Engineer: The target is an AlpA family transcriptional regulator from Chitinibacteraceae: MTTCASFPAVATVTPAKTATPVDYLLRLQALRQQVGLSRSSIYAAIAAGTFPKPVRLGGNSVAWLQSEVSAWVSERIAERDQEVTRERA

The starting design is a 91-residue minibinder: QQQFNFPGNNDDAFDDFMYSFYYYYRVERSTRGLRSLLRSFSRYAQQNGLLIDEEEYEEAIALAEEMRRDGLTDIARQMERIMRRYYRRLQ

Predicted starting complex, target first:
Amino acid sequence: MTTCASFPAVATVTPAKTATPVDYLLRLQALRQQVGLSRSSIYAAIAAGTFPKPVRLGGNSVAWLQSEVSAWVSERIAERDQEVTRERA
Amino acid sequence: QQQFNFPGNNDDAFDDFMYSFYYYYRVERSTRGLRSLLRSFSRYAQQNGLLIDEEEYEEAIALAEEMRRDGLTDIARQMERIMRRYYRRLQ
């Protein structure tokens, strides 16, 4: 099976040897399309510490790092998979 | 007094406003910040011709209703008035 080898909550390390960004910034509309949550659900989860906080772009503008959103999605998948495992045990 | 600033275009302005507004409402609990953001948003919308769509309007009104239940009646009314003023109705 093809692994999702490069997708873990790896770190966040910024490569030093290329100018190409390793990450992308998502504005709210793109974020909502990826996670399927309402604006209010996202904001509530941020306040509760269960969803990644955005970065400031300047002034009051914010955006979310693609890598952090992807890690959040992976955590949801892992929780589902752990629940199935606990039920078998 | 904090000024409402946008780096981008009108498409993102409502989203940026709502994030900051929600943050002052739920995290900082700052009524001064809420009023300042509403004035700044209204000024920005007027100066830039910003109109919000039905989804944005309904979300803002739902937040205002929540604030009213928390006893923030004057701020909720101000938010409702501002959002209705800049709401684009479908033709």
């Amino acid at each position: 099976m093809t692994t999702c080898a490069s997708f873990p909550a790896v770190a966040t390390v910024t490569p030093a040897k290329t100018a190409t960004p390793v990450d992308y910034l998502l504005r709210l509309q793109a974020l909502r399309q990826q996670v399927g949550l309402s604006r209010s659900s996202i904001y509530a989860a941020i306040a509760a510490g269960t969803f990644p906080k955005p970065v400031r772009l300047g002034g009051n503008s914010v955006a979310w790092l693609q890598s952090e959103v992807s890690a959040w999605v992976s955590e949801r998948i892992a929780e589902r998979d752990q629940e199935v495992t606990r039920e078998r045990a | 007094q904090q000024q409402f600033n946008f780096p981008g275009n009108n498409d993102d302005a409502f989203d940026d406003f709502m994030y900051s507004f929600y943050y002052y409402y739920r995290v900082e609990r700052s009524t001064r910040g809420l009023r300042s953001l509403l004035r700044s948003f209204s000024r920005y919308a007027q100066q830039n011709g910003l109109l919000i769509d039905e989804e944005e309007y309904e979300e803002a009104i739902a937040l205002a209703e929540e604030m009213r239940r928390d006893g923030l009646t004057d701020i909720a009314r101000q938010m409702e008035r501002i959002m209705r003023r800049y709401y684009r109705r479908l033709q």

Analyst: All structures and binding outcomes here are computational estimates, not measurements.

Engineer: The first trial changes D to E at position 15 and D to S at position 16, in the binder's first helix. What happens?

Analyst: The pair is expected to reduce affinity, so the starting design remains the reference, the best so far. Binder D15 contacts target L28 and forms a salt bridge with R39. Binder D16 pairs with target R27 and hydrogen bonds to S61 and the V62 backbone. The variant has no reliable placement, and neither mutation can be blamed alone.

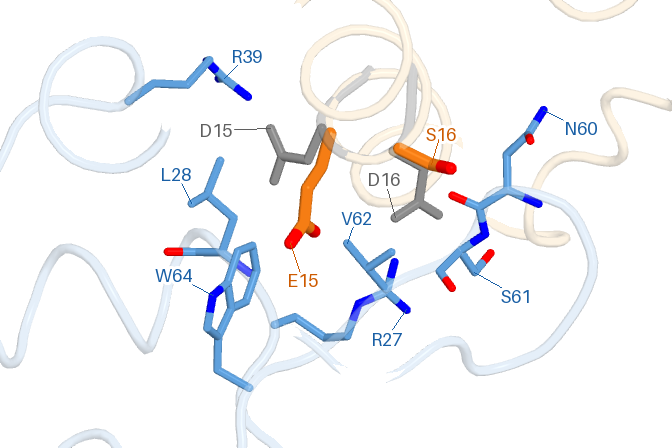
D to E at position 15 and D to S at position 16, overlaid on the earlier pose, with old side chains gray, new ones orange and target residues, including R27, R39 and S61, blue. Throughout, dashed lines are the polar contacts of just the one model drawn; a bond that most other predictions lack is treated as absent in the text.

Engineer: What about P to T at position 7, in a binder loop?

Analyst: It is predicted to be neutral, and the reference stays. Neither residue keeps a consistent contact with the target here.

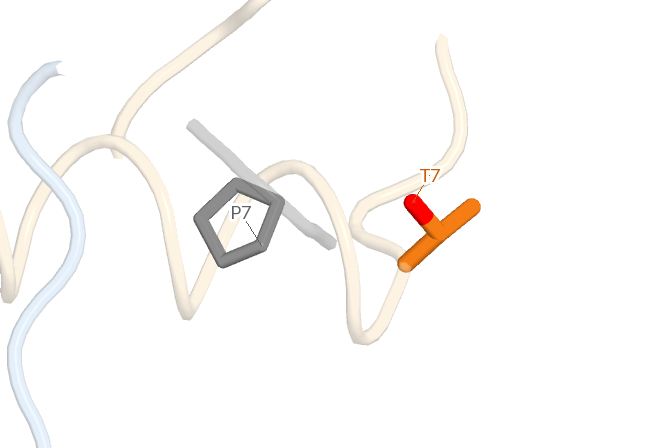
P to T at position 7, with no target residue near enough to draw.

Engineer: And D to I at position 15 with Y to F at position 19?

Analyst: The modelled interaction gets weaker. In the reference, binder Y19 rests against target Y43, P54 and V62. Phenylalanine keeps that ring without its hydroxyl, while isoleucine removes the charge facing target R39. Either could matter, but the variant's pose is too uncertain to tell.

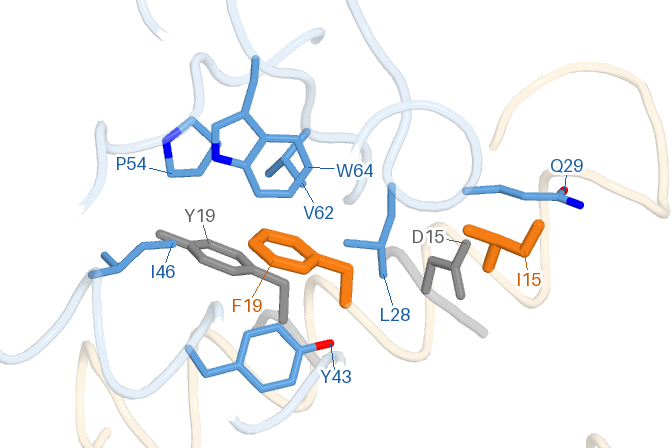
D to I at position 15 and Y to F at position 19, near target L28, Y43, P54 and V62.

Engineer: Further along that helix, how does Y to Q at position 22 fare?

Analyst: It is inferior by the score. Binder Y22 lies against target Y43, and with glutamine no dependable pose emerges. That suggests a ring is useful beside the target's tyrosine.

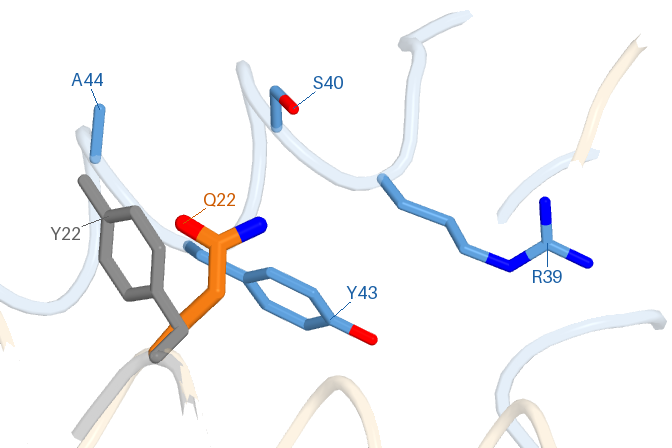
Y to Q at position 22, with target R39, S40, Y43 and A44.

Engineer: What comes of F to M at position 14 with E to K at position 59, in the third helix?

Analyst: Together they are predicted to be deleterious. Binder F14 and E59 both touch target R39, with E59 forming a salt bridge. Lysine could repel that arginine, though losing the aromatic ring may also count. The new contacts cannot be assigned with confidence.

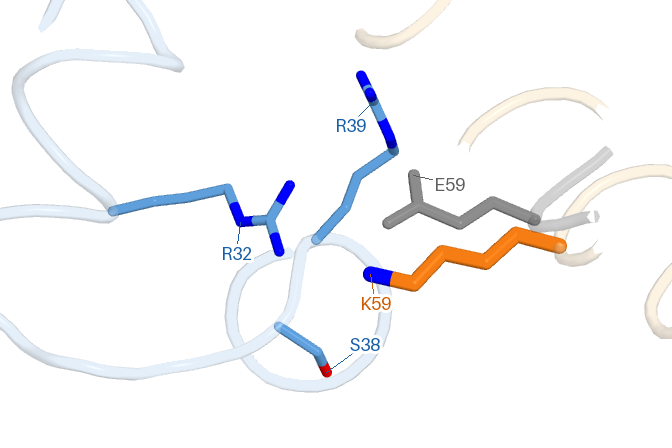
E to K at position 59, overlaid on the earlier pose beside target R32, S38 and R39.

Engineer: How about D to E at position 12 and D to Q at position 15?

Analyst: Affinity is expected to fall, so the starting design is still the reference. Binder D12 forms a salt bridge with target R27, as binder D15 does with target R39. Lengthening one acid and neutralizing the other may disturb these pairings, but the variant's position on the target is unresolved.

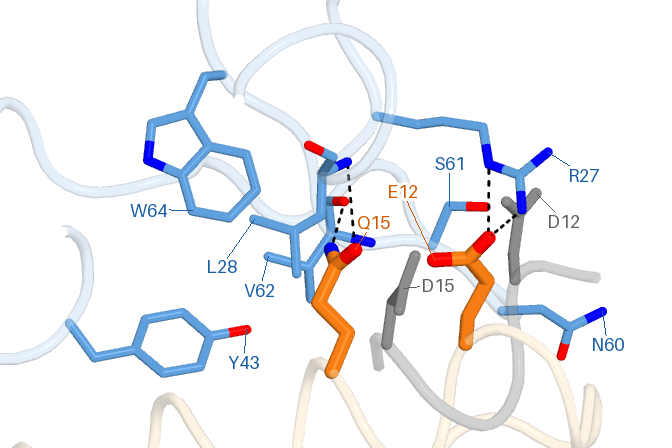
D to E at position 12 and D to Q at position 15, near target R27, L28 and Y43.

Engineer: What does E to D at position 59 do?

Analyst: It is expected to enhance affinity greatly, and this variant becomes the reference. Aspartate keeps glutamate's contact and salt bridge with target R39, on a side chain one carbon shorter. Elsewhere, binder Y22 gains a hydrogen bond to the backbone of target Y43. The shorter acid may let the binder seat better, although such similar contacts do not fully explain so large a gain.

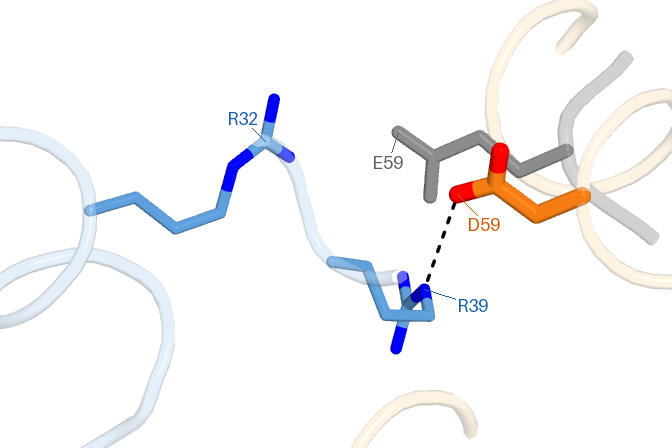
E to D at position 59, with target R32 and R39.

Engineer: Back in the first helix, what about S to W at position 20?

Analyst: The modelled interaction gets stronger, and W20 is carried forward. Serine only grazes target R56 and N60. Tryptophan lies against both, reaches target V62 and hydrogen bonds to the N60 backbone, so its broad ring plausibly covers surface that serine leaves unused.

Other contacts shift too. Binder M18 now touches target Y43, and binder Y19 reaches target I46. Backbone-mediated hydrogen bonding with target Y43 passes from binder Y19 and Y22 to D15, while binder D59 loses its packing against target R39 but keeps the salt bridge.

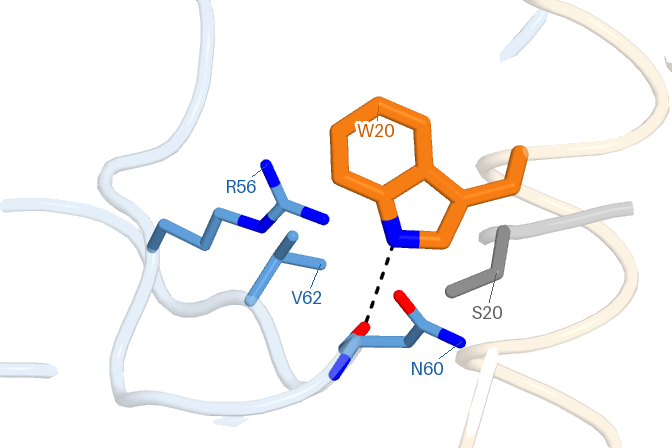
S to W at position 20, with target R56, N60 and V62.

Engineer: And Q to R at position 47, in the second helix?

Analyst: It is level with the reference by the score and is not kept. Neither side chain engages the target steadily. Binder D15 gains a hydrogen bond to target Q29, without evident benefit.

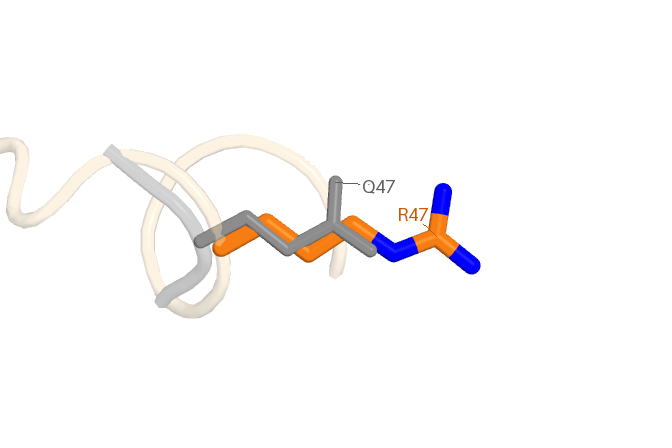
Q to R at position 47, with no target residue within drawing range.

Engineer: What happens with F to R at loop position 6?

Analyst: Predicted affinity hardly moves, so F6 stays. Phenylalanine only brushes target N60, and arginine finds no lasting partner. A hydrogen bond between the backbones of binder N5 and target N60 disappears at no apparent cost.

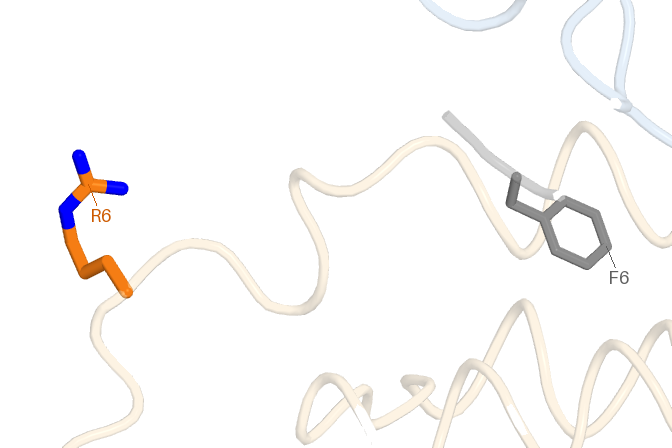
F to R at position 6, with no target residue close enough to show.

Engineer: In the same loop, how does F to V at position 4 compare?

Analyst: This mutation is predicted to be neutral, leaving the reference unchanged. Binder F4 rests on target N60, which the smaller valine scarcely reaches. That contact seems to contribute little.

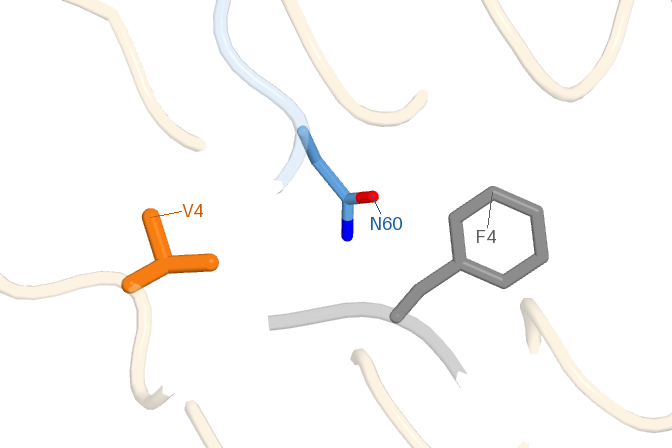
F to V at position 4, beside target N60.

Engineer: What about Y to T at both positions 19 and 22?

Analyst: The pair is expected to reduce affinity sharply. Binder Y19 sits against target Y43, I46, P54 and V62, and binder Y22 also meets target Y43. Short, branched threonines probably cannot cover this largely hydrophobic patch, and they suit a helix less well. No trustworthy pose emerges, and the trial does not separate the two mutations.

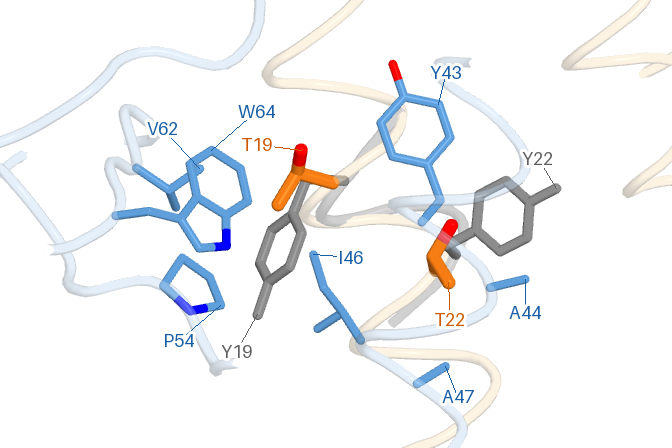
Y to T at positions 19 and 22, near target Y43, I46, P54 and V62.

Engineer: And N to D at loop position 5?

Analyst: The modelled interaction is about as strong as before, and N5 is retained. Its backbone hydrogen bond with target N60 gives way to a glancing contact, again suggesting that this bond is dispensable.

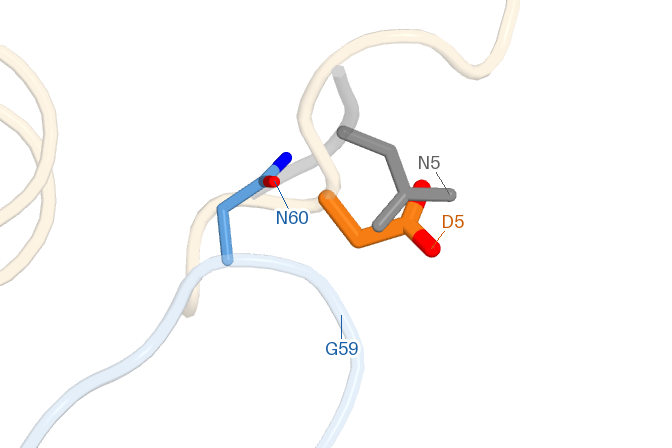
N to D at position 5, with target G59 and N60.

Engineer: How does W to Y at position 20 fare?

Analyst: It is inferior by the score, so W20 stays. Tyrosine still touches target R56, N60 and V62, but hydrogen bonds to R56 instead of the N60 backbone. Binder Y19 also loses contact with target I46. Tryptophan's larger ring and the placement of its NH group may fit this site better.

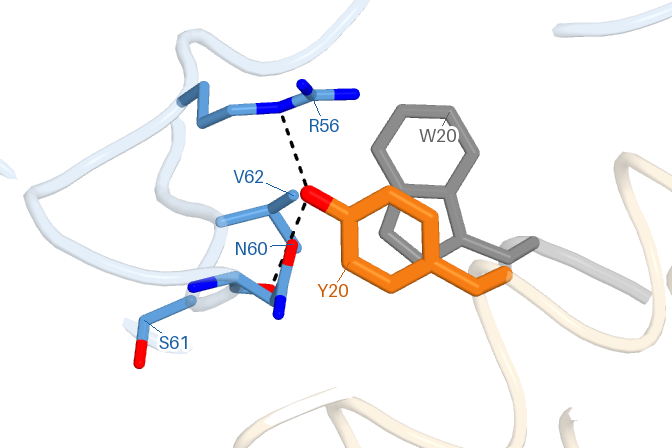
W to Y at position 20, with target R56, N60, S61 and V62.

Engineer: What follows from D to K at position 15?

Analyst: It is predicted to be strongly deleterious. Binder D15 touches target L28, pairs with R39 and shares a backbone-mediated hydrogen bond with Y43. The lysine variant cannot be placed reliably. A likely cause is that a positive charge now faces the target's arginine, turning attraction into repulsion.

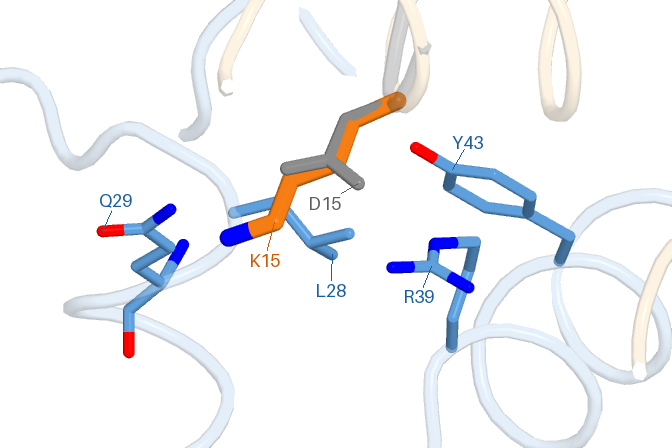
D to K at position 15, overlaid on the earlier pose with target L28, Q29, R39 and Y43.

Engineer: What about Y to M at position 19?

Analyst: The modelled interaction gets much weaker. Methionine reaches the same target residues as tyrosine, Y43, I46, P54 and V62, although binder M18 loses its contact with target R39. These contacts hardly explain the size of the drop. Perhaps a flexible chain fills the patch less well than a rigid, flat ring.

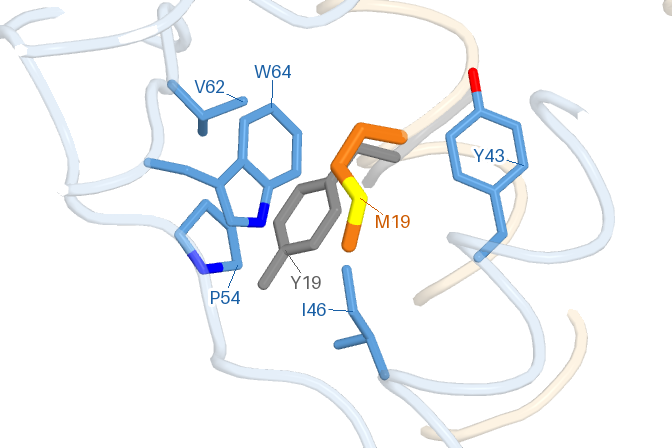
Y to M at position 19, with target Y43, I46, P54, V62 and W64.

Engineer: And D to E at position 11 with D to Y at position 16?

Analyst: That variant is far inferior by the score, and the reference holds. Binder D11 only skims target Q29, whereas binder D16 makes polar bonds to target R27, S61 and the V62 backbone. A bulky, uncharged tyrosine could well disrupt that network, but the new pose is uncertain and neither mutation is isolated.

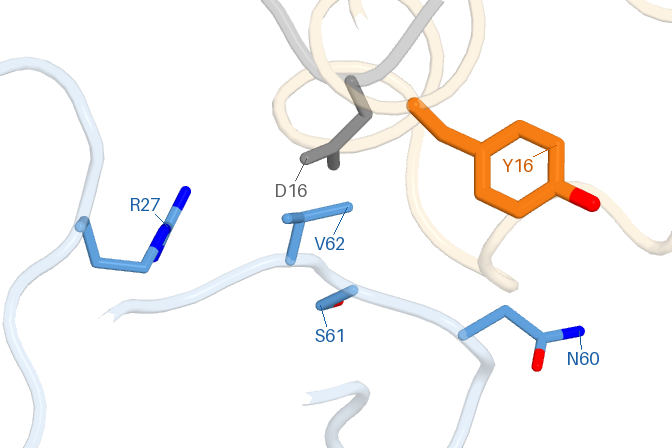
D to Y at position 16, with target R27, N60, S61 and V62.

Engineer: What comes of D to G at position 11 with Y to H at position 22?

Analyst: The combination is predicted to be beneficial, and both mutations enter the reference. Glycine makes no steady contact where aspartate brushed target Q29. Histidine keeps a ring against target Y43 and also touches S40. Elsewhere, binder R26 meets target A44, and binder E55 gains a salt bridge with target R39. The smaller ring may allow a closer fit, but the credit belongs to the pair.

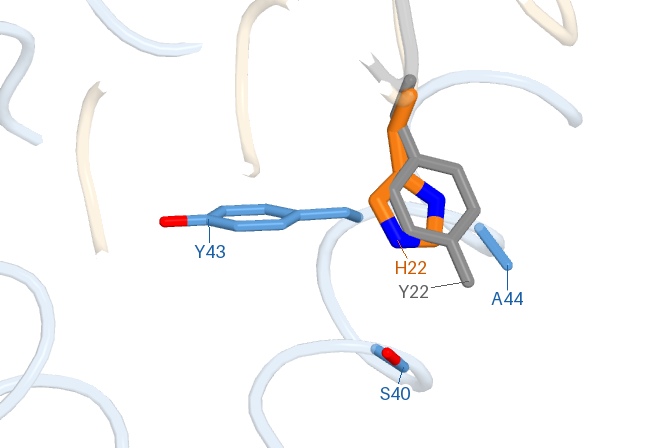
Y to H at position 22, with target S40, Y43 and A44.

Engineer: How about D to N at position 15 with Y to M at position 19?

Analyst: They are expected to reduce affinity substantially, and neither is kept. Asparagine retains the contacts with target L28 and Y43, but the salt bridge to R39 becomes a hydrogen bond. Methionine again touches the same residues as tyrosine. Binder M18, H22 and R26 lose contact with target R39, S40 and A44, respectively. Since methionine alone is strongly deleterious in the earlier prediction, the cost of the lost charge is unclear.

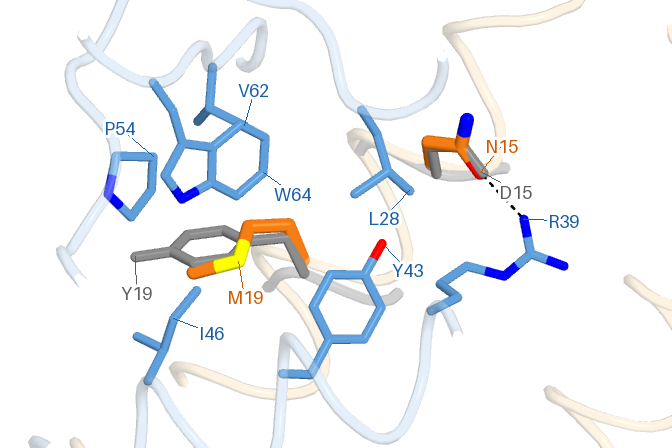
D to N at position 15 and Y to M at position 19, near target L28, R39, Y43 and V62.

Engineer: Which design is best overall?

Analyst: It combines D to G at position 11, S to W at position 20, Y to H at position 22 and E to D at position 59. It is far superior to the start by the score, with a confidently predicted interface.

Its sequence is: QQQFNFPGNNGDAFDDFMYWFHYYYRVERSTRGLRSLLRSFSRYAQQNGLLIDEEEYEDAIALAEEMRRDGLTDIARQMERIMRRYYRRLQ

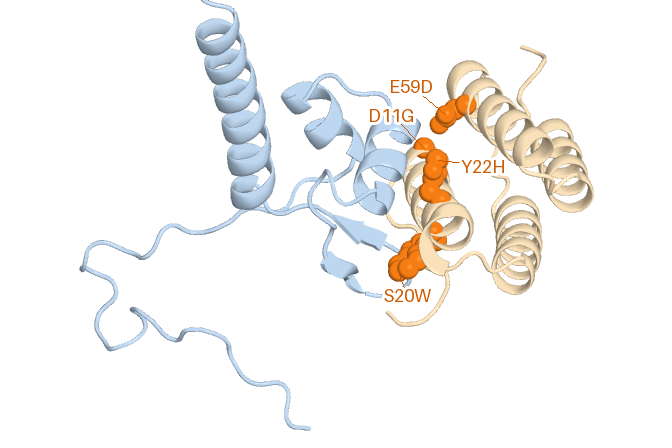
The whole final complex, with the target pale blue, the binder pale orange and side chains that differ from the start as orange spheres.

Engineer: What does this target want from a binder?

Analyst: The predictions favor acids facing its arginines and rings covering the neighbouring surface, mostly from the binder's first helix. Binder D15 and D16 pair with target R39 and R27, respectively, although D16 is only ever changed alongside another residue. From the third helix, E55 pairs with target R32 and R39, and position 59 meets that same R39, with aspartate much preferred to glutamate.

Among the rings, they favor tyrosine at position 19 against target Y43, I46, P54 and V62, and tryptophan at position 20 against target R56, N60 and V62. Position 22 suits a ring beside target Y43, with histidine favored when accompanied by glycine at position 11.

The mutations tried at binder positions 4 to 7 and 47 make little predicted difference. The predictions argue against removing or reversing the charge at positions 15, 16 and 59, replacing the rings at 19 or 22 with nonaromatic side chains, and shrinking the tryptophan at 20.